Biochemist: The target is a pectinesterase inhibitor domain-containing protein from Brassica.

Target sequence: MALAISQAEKTAVFVDETAKKDPTLKASFTECHKAYLAVVADLKSANVKLKLSPDTAHYDVRASNDKIRRVAELVGTNSDTASTTLKEMTMQMEKLLDLAAGAADAVDDDDENIHRRV

Starting minibinder: SSEFRERLFKGVKDPREVRERLEAALDSRDTSPAEKRIAILAALEIAFFAGDDELIDSIRELAASR

Co-folded model of the target and the binder:
């Protein structure tokens, strides 16, 4: 989870700096920044839960998908360089979060439900 | 757990070695279920940021077989 958290934090910084520099993007990128801060919080929570409660870790990772989809909606069809960069970073984040959700479910503590798949 | 992940993949330069180290960790009786989940995720992250889709698929198949 460490690399996923780091990538989300890097994205949050990019978004915050863009909102401060570009008045035309400020409103949308301020909301994207809030969404990415919430993603970071969810992933940090999921990272702790990987040791203790894999089912709840899975839900934290999946909850991040709604926030990721919100970012995609906020940038919409924008074609400027900053919005295009954010769309690419967000698409990569969604792919990584799907992999992380699978990994959270990969091994059960009690040998139950071994039929779950990554 | 970050110490376990760091020890497991320290110094890896060849992506194929990621899969070998993961397999050894998954097959070890000394690796807890939590450590196995951490190892799988760390291997997937390494493969993902390397852009190696074949390695990603190989890791997913390895994890599913355990």
């Amino acid at each position: 989870m460490a690399l996923a958290i780091s990538q989300a934090e890097k994205t949050a910084v990019f978004v915050d700096e863009t909102a401060k520099k570009d008045p035309t993007l400020k409103a949308s990128f301020t909301e994207c920044h809030k969404a990415y801060l919430a993603v970071v919080a969810d992933l940090k929570s999921a990272n702790v839960k990987l040791k203790l409660s894999p089912d709840t870790a899975h839900y934290d990772v999946r909850a991040s998908n709604d926030k990721i989809r919100r970012v995609a909606e906020l940038v919409g069809t924008n074609s400027d360089t900053a919005s295009t960069t954010l769309k690419e970073m967000t698409m990569q984040m969604e792919k990584l979060l799907d992999l992380a959700a699978g990994a959270a479910d990969a091994v059960d503590d009690d040998d139950e439900n071994i039929h779950r798949r990554v | 757990s970050s110490e376990f992940r760091e020890r497991l993949f320290k110094g890896v330069k060849d992506p194929r070695e990621v899969r070998e180290r993961l397999e050894a960790a998954l097959d070890s009786r000394d690796t807890s279920p939590a450590e196995k989940r951490i190892a799988i995720l760390a291997a997937l992250e390494i493969a993902f940021f390397a852009g190696d889709d074949e390695l990603i698929d190989s890791i997913r198949e390895l994890a599913a077989s355990r």

Structural biologist: Every structure and outcome here is computed, with each change judged from a predicted interface rather than measured.

Biochemist: The first mutant changes the binder's third helix: Arg37 to Tyr, Leu41 to Arg and Leu44 to Lys. What do the originals touch?

Structural biologist: Arg37 hydrogen-bonds to the target's Val107 backbone, Leu41 rests on its Met1, Ala100 and Ala103, and Leu44 grazes its Leu99. Computed binding goes down sharply, with no reliable pose. Charges probably suit this nonpolar surface poorly, and the starting design remains the reference.

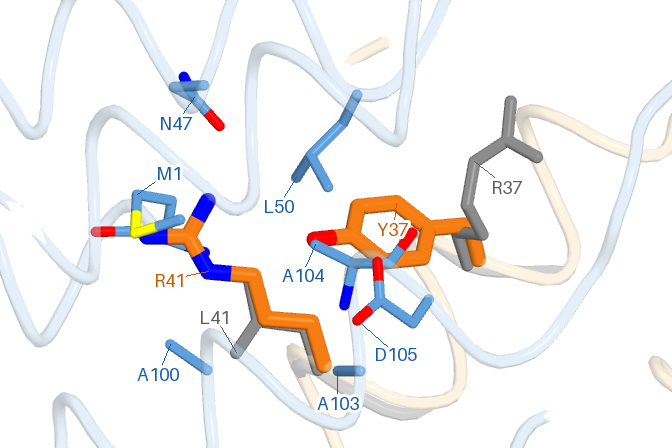
Arg37 to Tyr and Leu41 to Arg, overlaid on the reference pose near target Met1 and Ala103, with old side chains gray, new ones orange and target residues blue. Dashes in these pictures mark polar contacts in a single prediction; the text goes by what most predictions agree on, which may be fewer bonds.

Biochemist: And Arg37 to Tyr with Leu41 to Val and Phe49 to Lys?

Structural biologist: Phe49 lies against target Leu3, Gln7 and Leu96. The mutant is far less likely to bind, by the model, and its placement is uncertain. Valine may fall short of the target, while lysine brings charge near leucines.

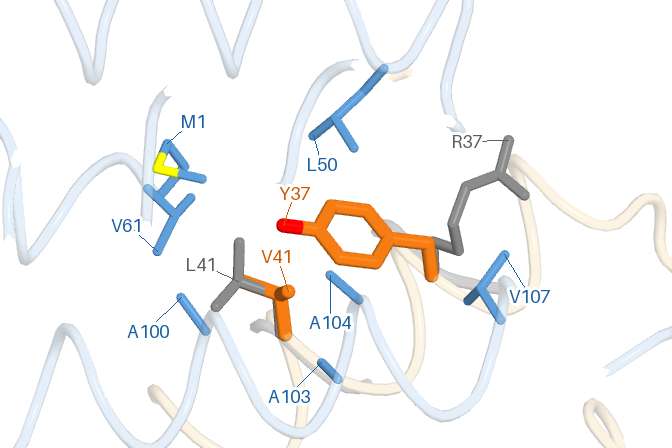
Arg37 to Tyr and Leu41 to Val near target Met1, Ala103 and Val107.

Biochemist: What if Leu41, Leu44 and Glu45 all become Phe?

Structural biologist: Glu45 hydrogen-bonds to the backbone of target Met1, Leu3 and Ala4. Computed binding drops steeply, leaving no trustworthy pose. A carboxylate suits the exposed amides at the start of a helix, and phenylalanine cannot replace those bonds.

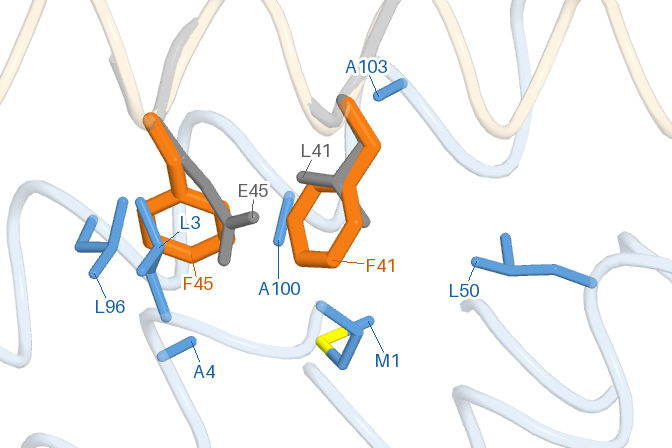
Glu45 to Phe and Leu41 to Phe, overlaid on the reference pose near target Met1, Leu3 and Ala4.

Biochemist: How about Glu45 to Leu and Ile56 to Trp?

Structural biologist: Ile56, in the binder's fourth helix, touches target Leu99. This mutant is less likely to bind, by the model. Its pose is unresolved, but leucine also lacks glutamate's hydrogen-bond acceptors.

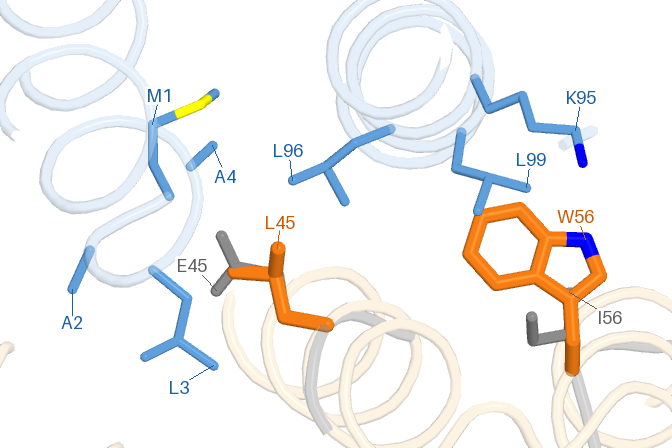
Glu45 to Leu and Ile56 to Trp, overlaid on the reference pose near target Leu3 and Leu99.

Biochemist: Lys36 to Arg, Phe49 to Tyr and Arg60 to Glu?

Structural biologist: Lys36 leans on target Val107, and Arg60 on target Leu99. Computed binding goes far down, with no dependable pose. Reversing a charge near the target's acidic tail could hurt, as could extra bulk at 49.

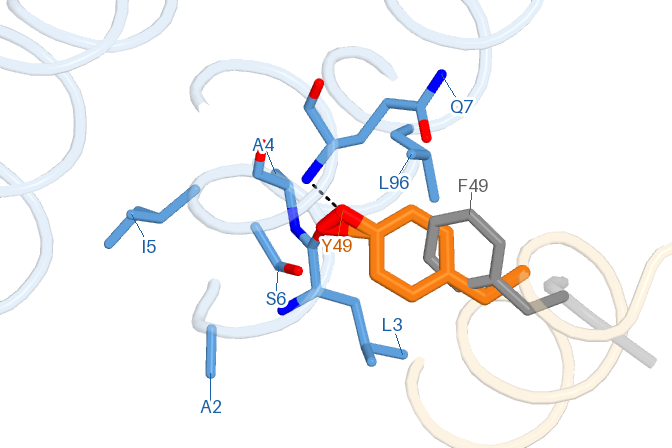
Phe49 to Tyr near target Leu3, Gln7 and Leu96.

Biochemist: What about Phe49 to Ala with Ile56 to Met?

Structural biologist: These alter the contacts around target Leu3 and Leu99. The mutant is much more likely to bind, by the model, and becomes the reference. Ala49 only brushes target Leu3, and Met56 keeps the Leu99 contact. The binder's Leu41 and Phe48 now reach Leu99 too, and Glu45 adds a bond to the target's Ala2 backbone. Removing the ring may let the helix seat better, though neither edit is tested alone.

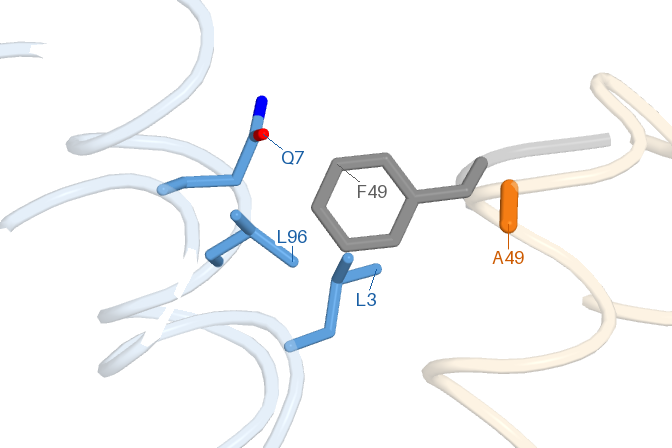
Phe49 to Ala near target Leu3, Gln7 and Leu96.

Biochemist: From there, Ala34 to Pro, Leu44 to Asn and Glu45 to Asp?

Structural biologist: Ala34 touches target Lys51, Leu44 sits on target Leu99, and Glu45 holds the target's first four residues. Computed binding falls a long way, without a settled pose. Aspartate may be too short for those bonds, and asparagine too polar for Leu99.

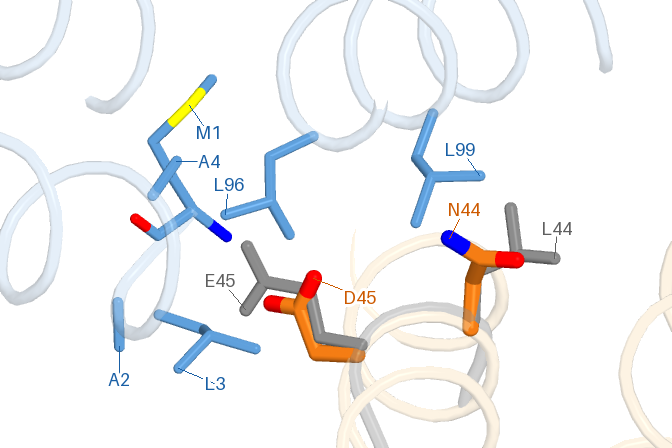
Glu45 to Asp and Leu44 to Asn, overlaid on the reference pose near target Met1 to Ala4 and Leu99.

Biochemist: Arg5 to Val, Ala34 to Ser and Phe48 to Trp?

Structural biologist: Arg5 skims target Ala2, while Phe48 nestles among target Gln92, Lys95, Leu96 and Leu99. By the model, this is much less likely to bind. Val5 has no stable contact, Ser34 bonds to the target's Lys51 backbone, and Trp48 trades Leu99 for Leu3. The larger ring may fit less well.

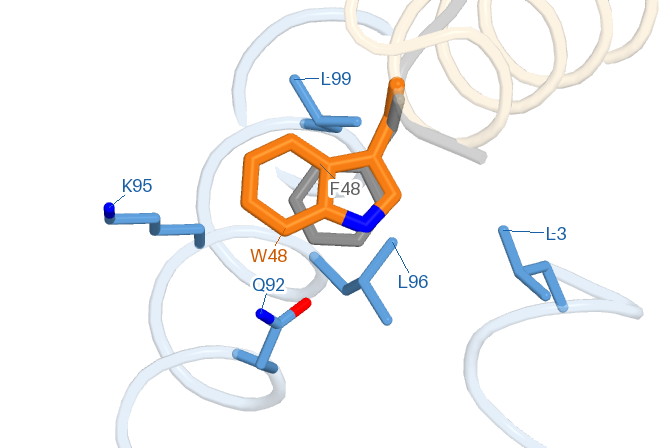
Phe48 to Trp among target Leu3, Gln92, Lys95, Leu96 and Leu99.

Biochemist: And Arg5 to Leu, Lys36 to Val and Leu41 to Tyr?

Structural biologist: Lys36 still meets target Val107, and Leu41 covers target Met1, Leu99, Ala100 and Ala103. Computed binding goes down heavily, and no clear pose emerges. Tyrosine may overfill the space leucine occupies.

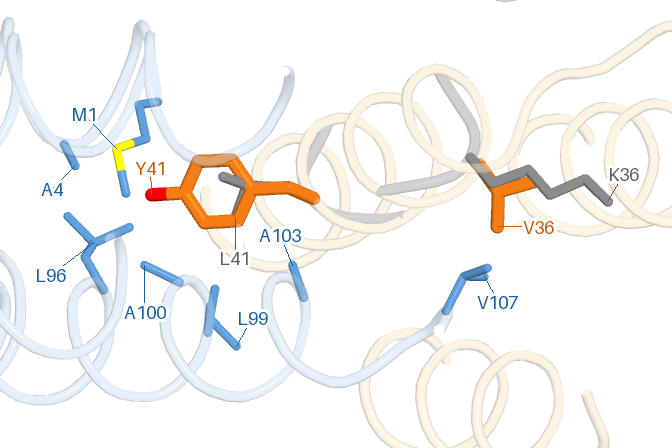
Leu41 to Tyr and Lys36 to Val near target Met1, Ala100 and Val107.

Biochemist: Lys36 to Met, Leu44 to Asp and Glu45 to Leu?

Structural biologist: The originals contact the target's Val107, Leu99 and N-terminus, respectively. The mutant is far less likely to bind, by the model, and cannot be placed reliably. It plausibly suffers from having a charge facing Leu99 and a hydrocarbon facing backbone amides.

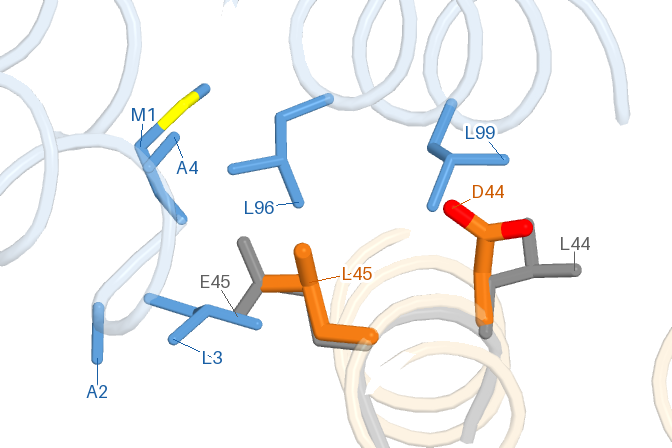
Glu45 to Leu and Leu44 to Asp, overlaid on the reference pose near target Leu3 and Leu99.

Biochemist: What of Glu45 to Met, Phe48 to Ile and Ala49 to Gly?

Structural biologist: These span the target's N-terminus and its patch around Leu96. Computed binding plunges, and the pose is uncertain. Losing both the carboxylate and the ring could explain it, and glycine may loosen the helix.

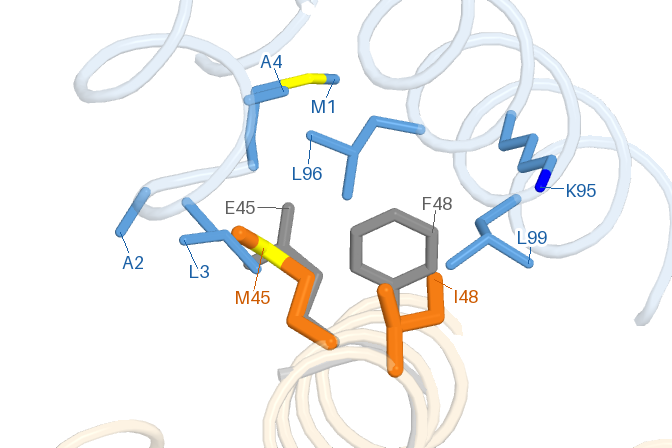
Phe48 to Ile and Glu45 to Met, overlaid on the reference pose near target Leu3, Leu96 and Leu99.

Biochemist: Arg37 to Tyr with Ala63 to Lys?

Structural biologist: In this reference, Arg37 bonds to the backbone of target Leu50 and Val107 and forms a salt bridge with target Asp109. Ala63 grazes target Ala106. By the model, the mutant is much less likely to bind, with no convincing pose. Tyrosine probably cannot match arginine's charge and multiple hydrogen-bond donors.

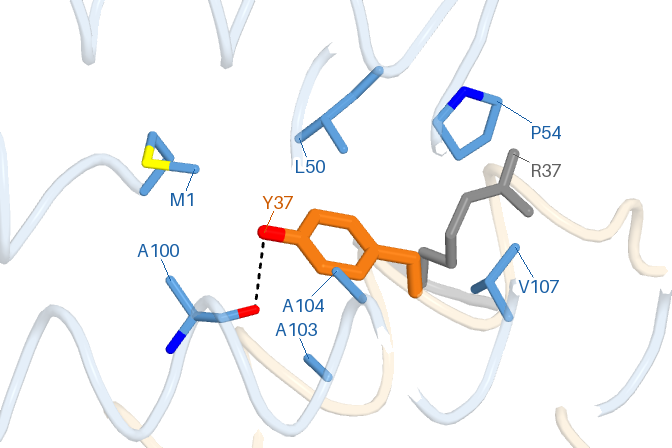
Arg37 to Tyr near target Leu50, Pro54 and Val107.

Biochemist: Pro33 to Ser, Ile40 to Val and Arg66 to Val?

Structural biologist: Pro33 touches target Asp109, Ile40 touches target Ala103, and Arg66 has no lasting contact. Computed binding goes down greatly. Ser33 only skims the target's tail, Val40 keeps Ala103, and Val66 stays free. The binder also loses Arg37's salt bridge and Phe48's contact with target Gln92, so a looser hold on the tail may contribute.

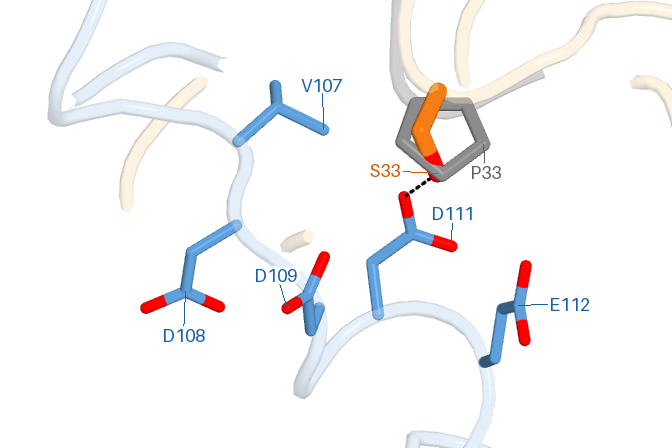
Pro33 to Ser near target Val107, Asp108 and Asp109.

Biochemist: Leu44 to Tyr, Met56 to Ile and Arg66 to Gln?

Structural biologist: Leu44 and Met56 both rest on target Leu99, while Arg66 is free. Computed binding goes up, making this the reference. Tyr44 spans target Leu99 and Ala103, Ile56 keeps Leu99, and Gln66 reaches target Val107. The binder's Asp53 gains a salt bridge with target Lys95, although Leu41 loses Leu99 and Glu45 loses its Ala2 bond. Broader coverage may outweigh those losses.

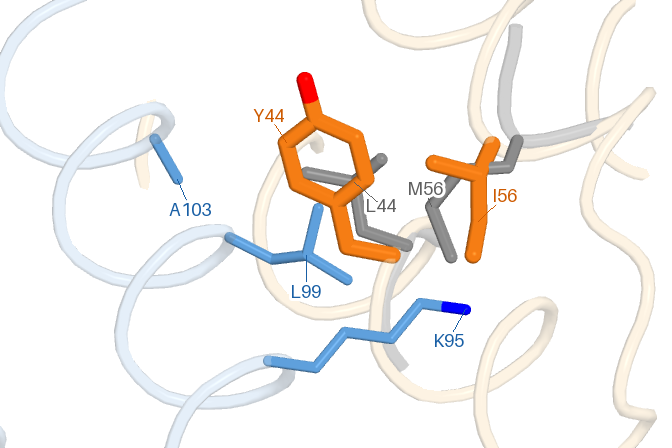
Leu44 to Tyr and Met56 to Ile near target Lys95, Leu99 and Ala103.

Biochemist: Pro33 to Leu, Ile40 to Val and Gln66 to Tyr?

Structural biologist: The originals touch target Asp109, Ala103 and Val107, respectively. This mutant is more likely to bind, by the model, and takes over as the reference. Leu33 and Tyr66 both contact target Val107, Val40 adds target Ala106, and Tyr66 forms a backbone-to-backbone bond with target Asp108. Arg37 loses its salt bridge but gains bonds to the backbone of target Pro54 and Ala104. Enclosing Val107 in nonpolar groups probably helps. Val40 appears in both a loss and a gain, so its own effect is unclear.

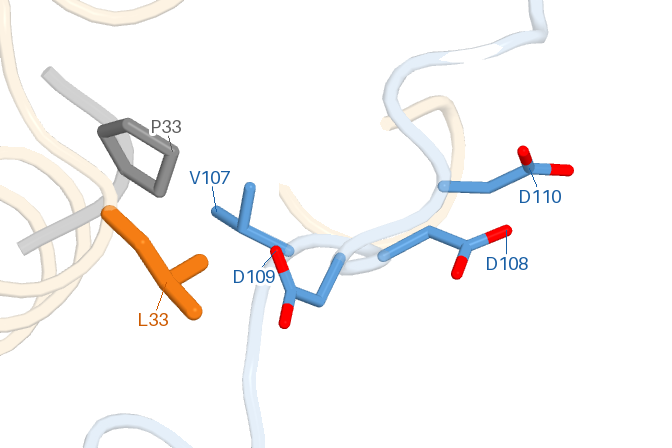
Pro33 to Leu near target Val107, Asp108 and Asp109.

Biochemist: Asp27 to Asn and Ser65 to Asn?

Structural biologist: Asp27, in the binder's second helix, makes no regular target contact, and Ser65 just brushes target Arg117. Computed binding goes down sharply. Neither asparagine holds the target, and Arg37 loses its two new backbone bonds. The edited residues' contacts don't explain so large a drop.

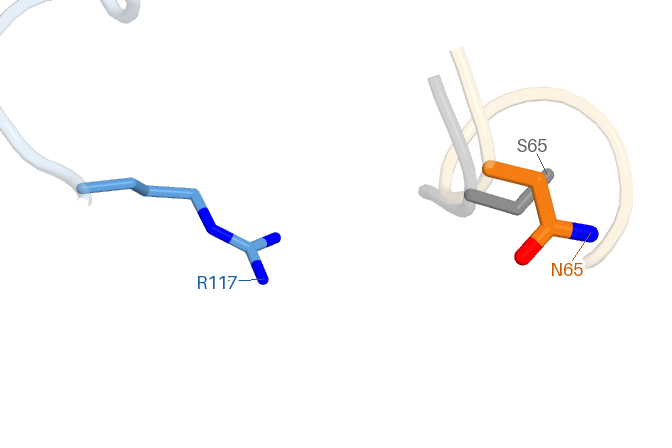
Ser65 to Asn near target Arg117.

Biochemist: Glu23 to Pro, Leu33 to Ser and Phe48 to Val?

Structural biologist: Glu23 stays clear of the target, Leu33 lies on its Val107 and Asp109, and Phe48 fills the patch around its Leu96. The mutant is far less likely to bind, by the model, and has no reliable pose. Proline may break the second helix, while both smaller side chains would cover less surface.

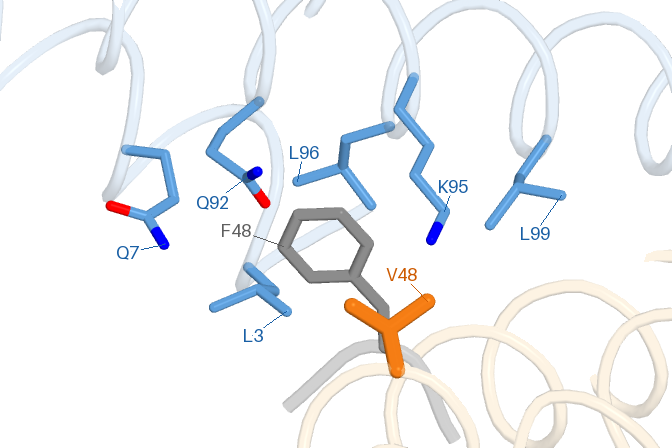
Phe48 to Val, overlaid on the reference pose near target Gln92, Lys95, Leu96 and Leu99.

Biochemist: Which design comes out best?

Structural biologist: The one carrying Leu33, Val40, Tyr44, Ala49 and Tyr66. By the model, it is far more likely to bind than the start, and its interface is confidently predicted.

Final sequence: SSEFRERLFKGVKDPREVRERLEAALDSRDTSLAEKRIAVLAAYEIAFAAGDDELIDSIRELAASY

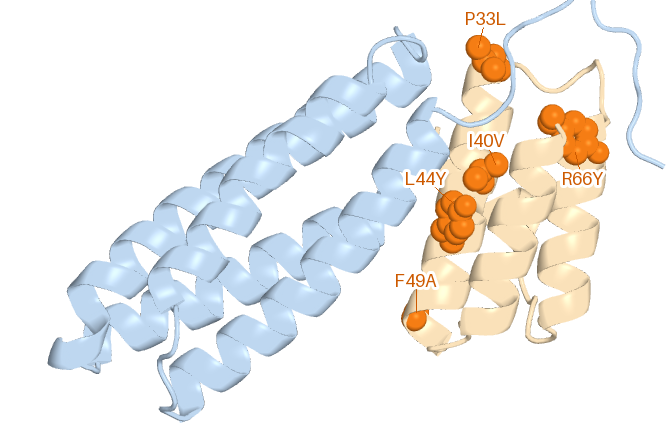
The final complex, with the target pale blue, the binder pale orange and side chains that differ from the start as orange spheres.

Biochemist: So what does this target want from a binder?

Structural biologist: The predictions favor a mostly nonpolar helix face with two polar anchors: Glu45 for the target's N-terminal backbone and Arg37 for the backbone around its Ala104 to Val107. Leu41, Tyr44, Phe48 and Ile56 cover the target helix from Gln92 to Ala103, with Asp53 pairing with its Lys95. They also favor a small alanine at 49, and Leu33 and Tyr66 against target Val107.

They disfavor replacing either anchor, resizing Leu41 or Phe48, putting charged or small polar side chains at 44, and using serine at 33. Because every mutant combines edits, these single-position preferences remain inferences.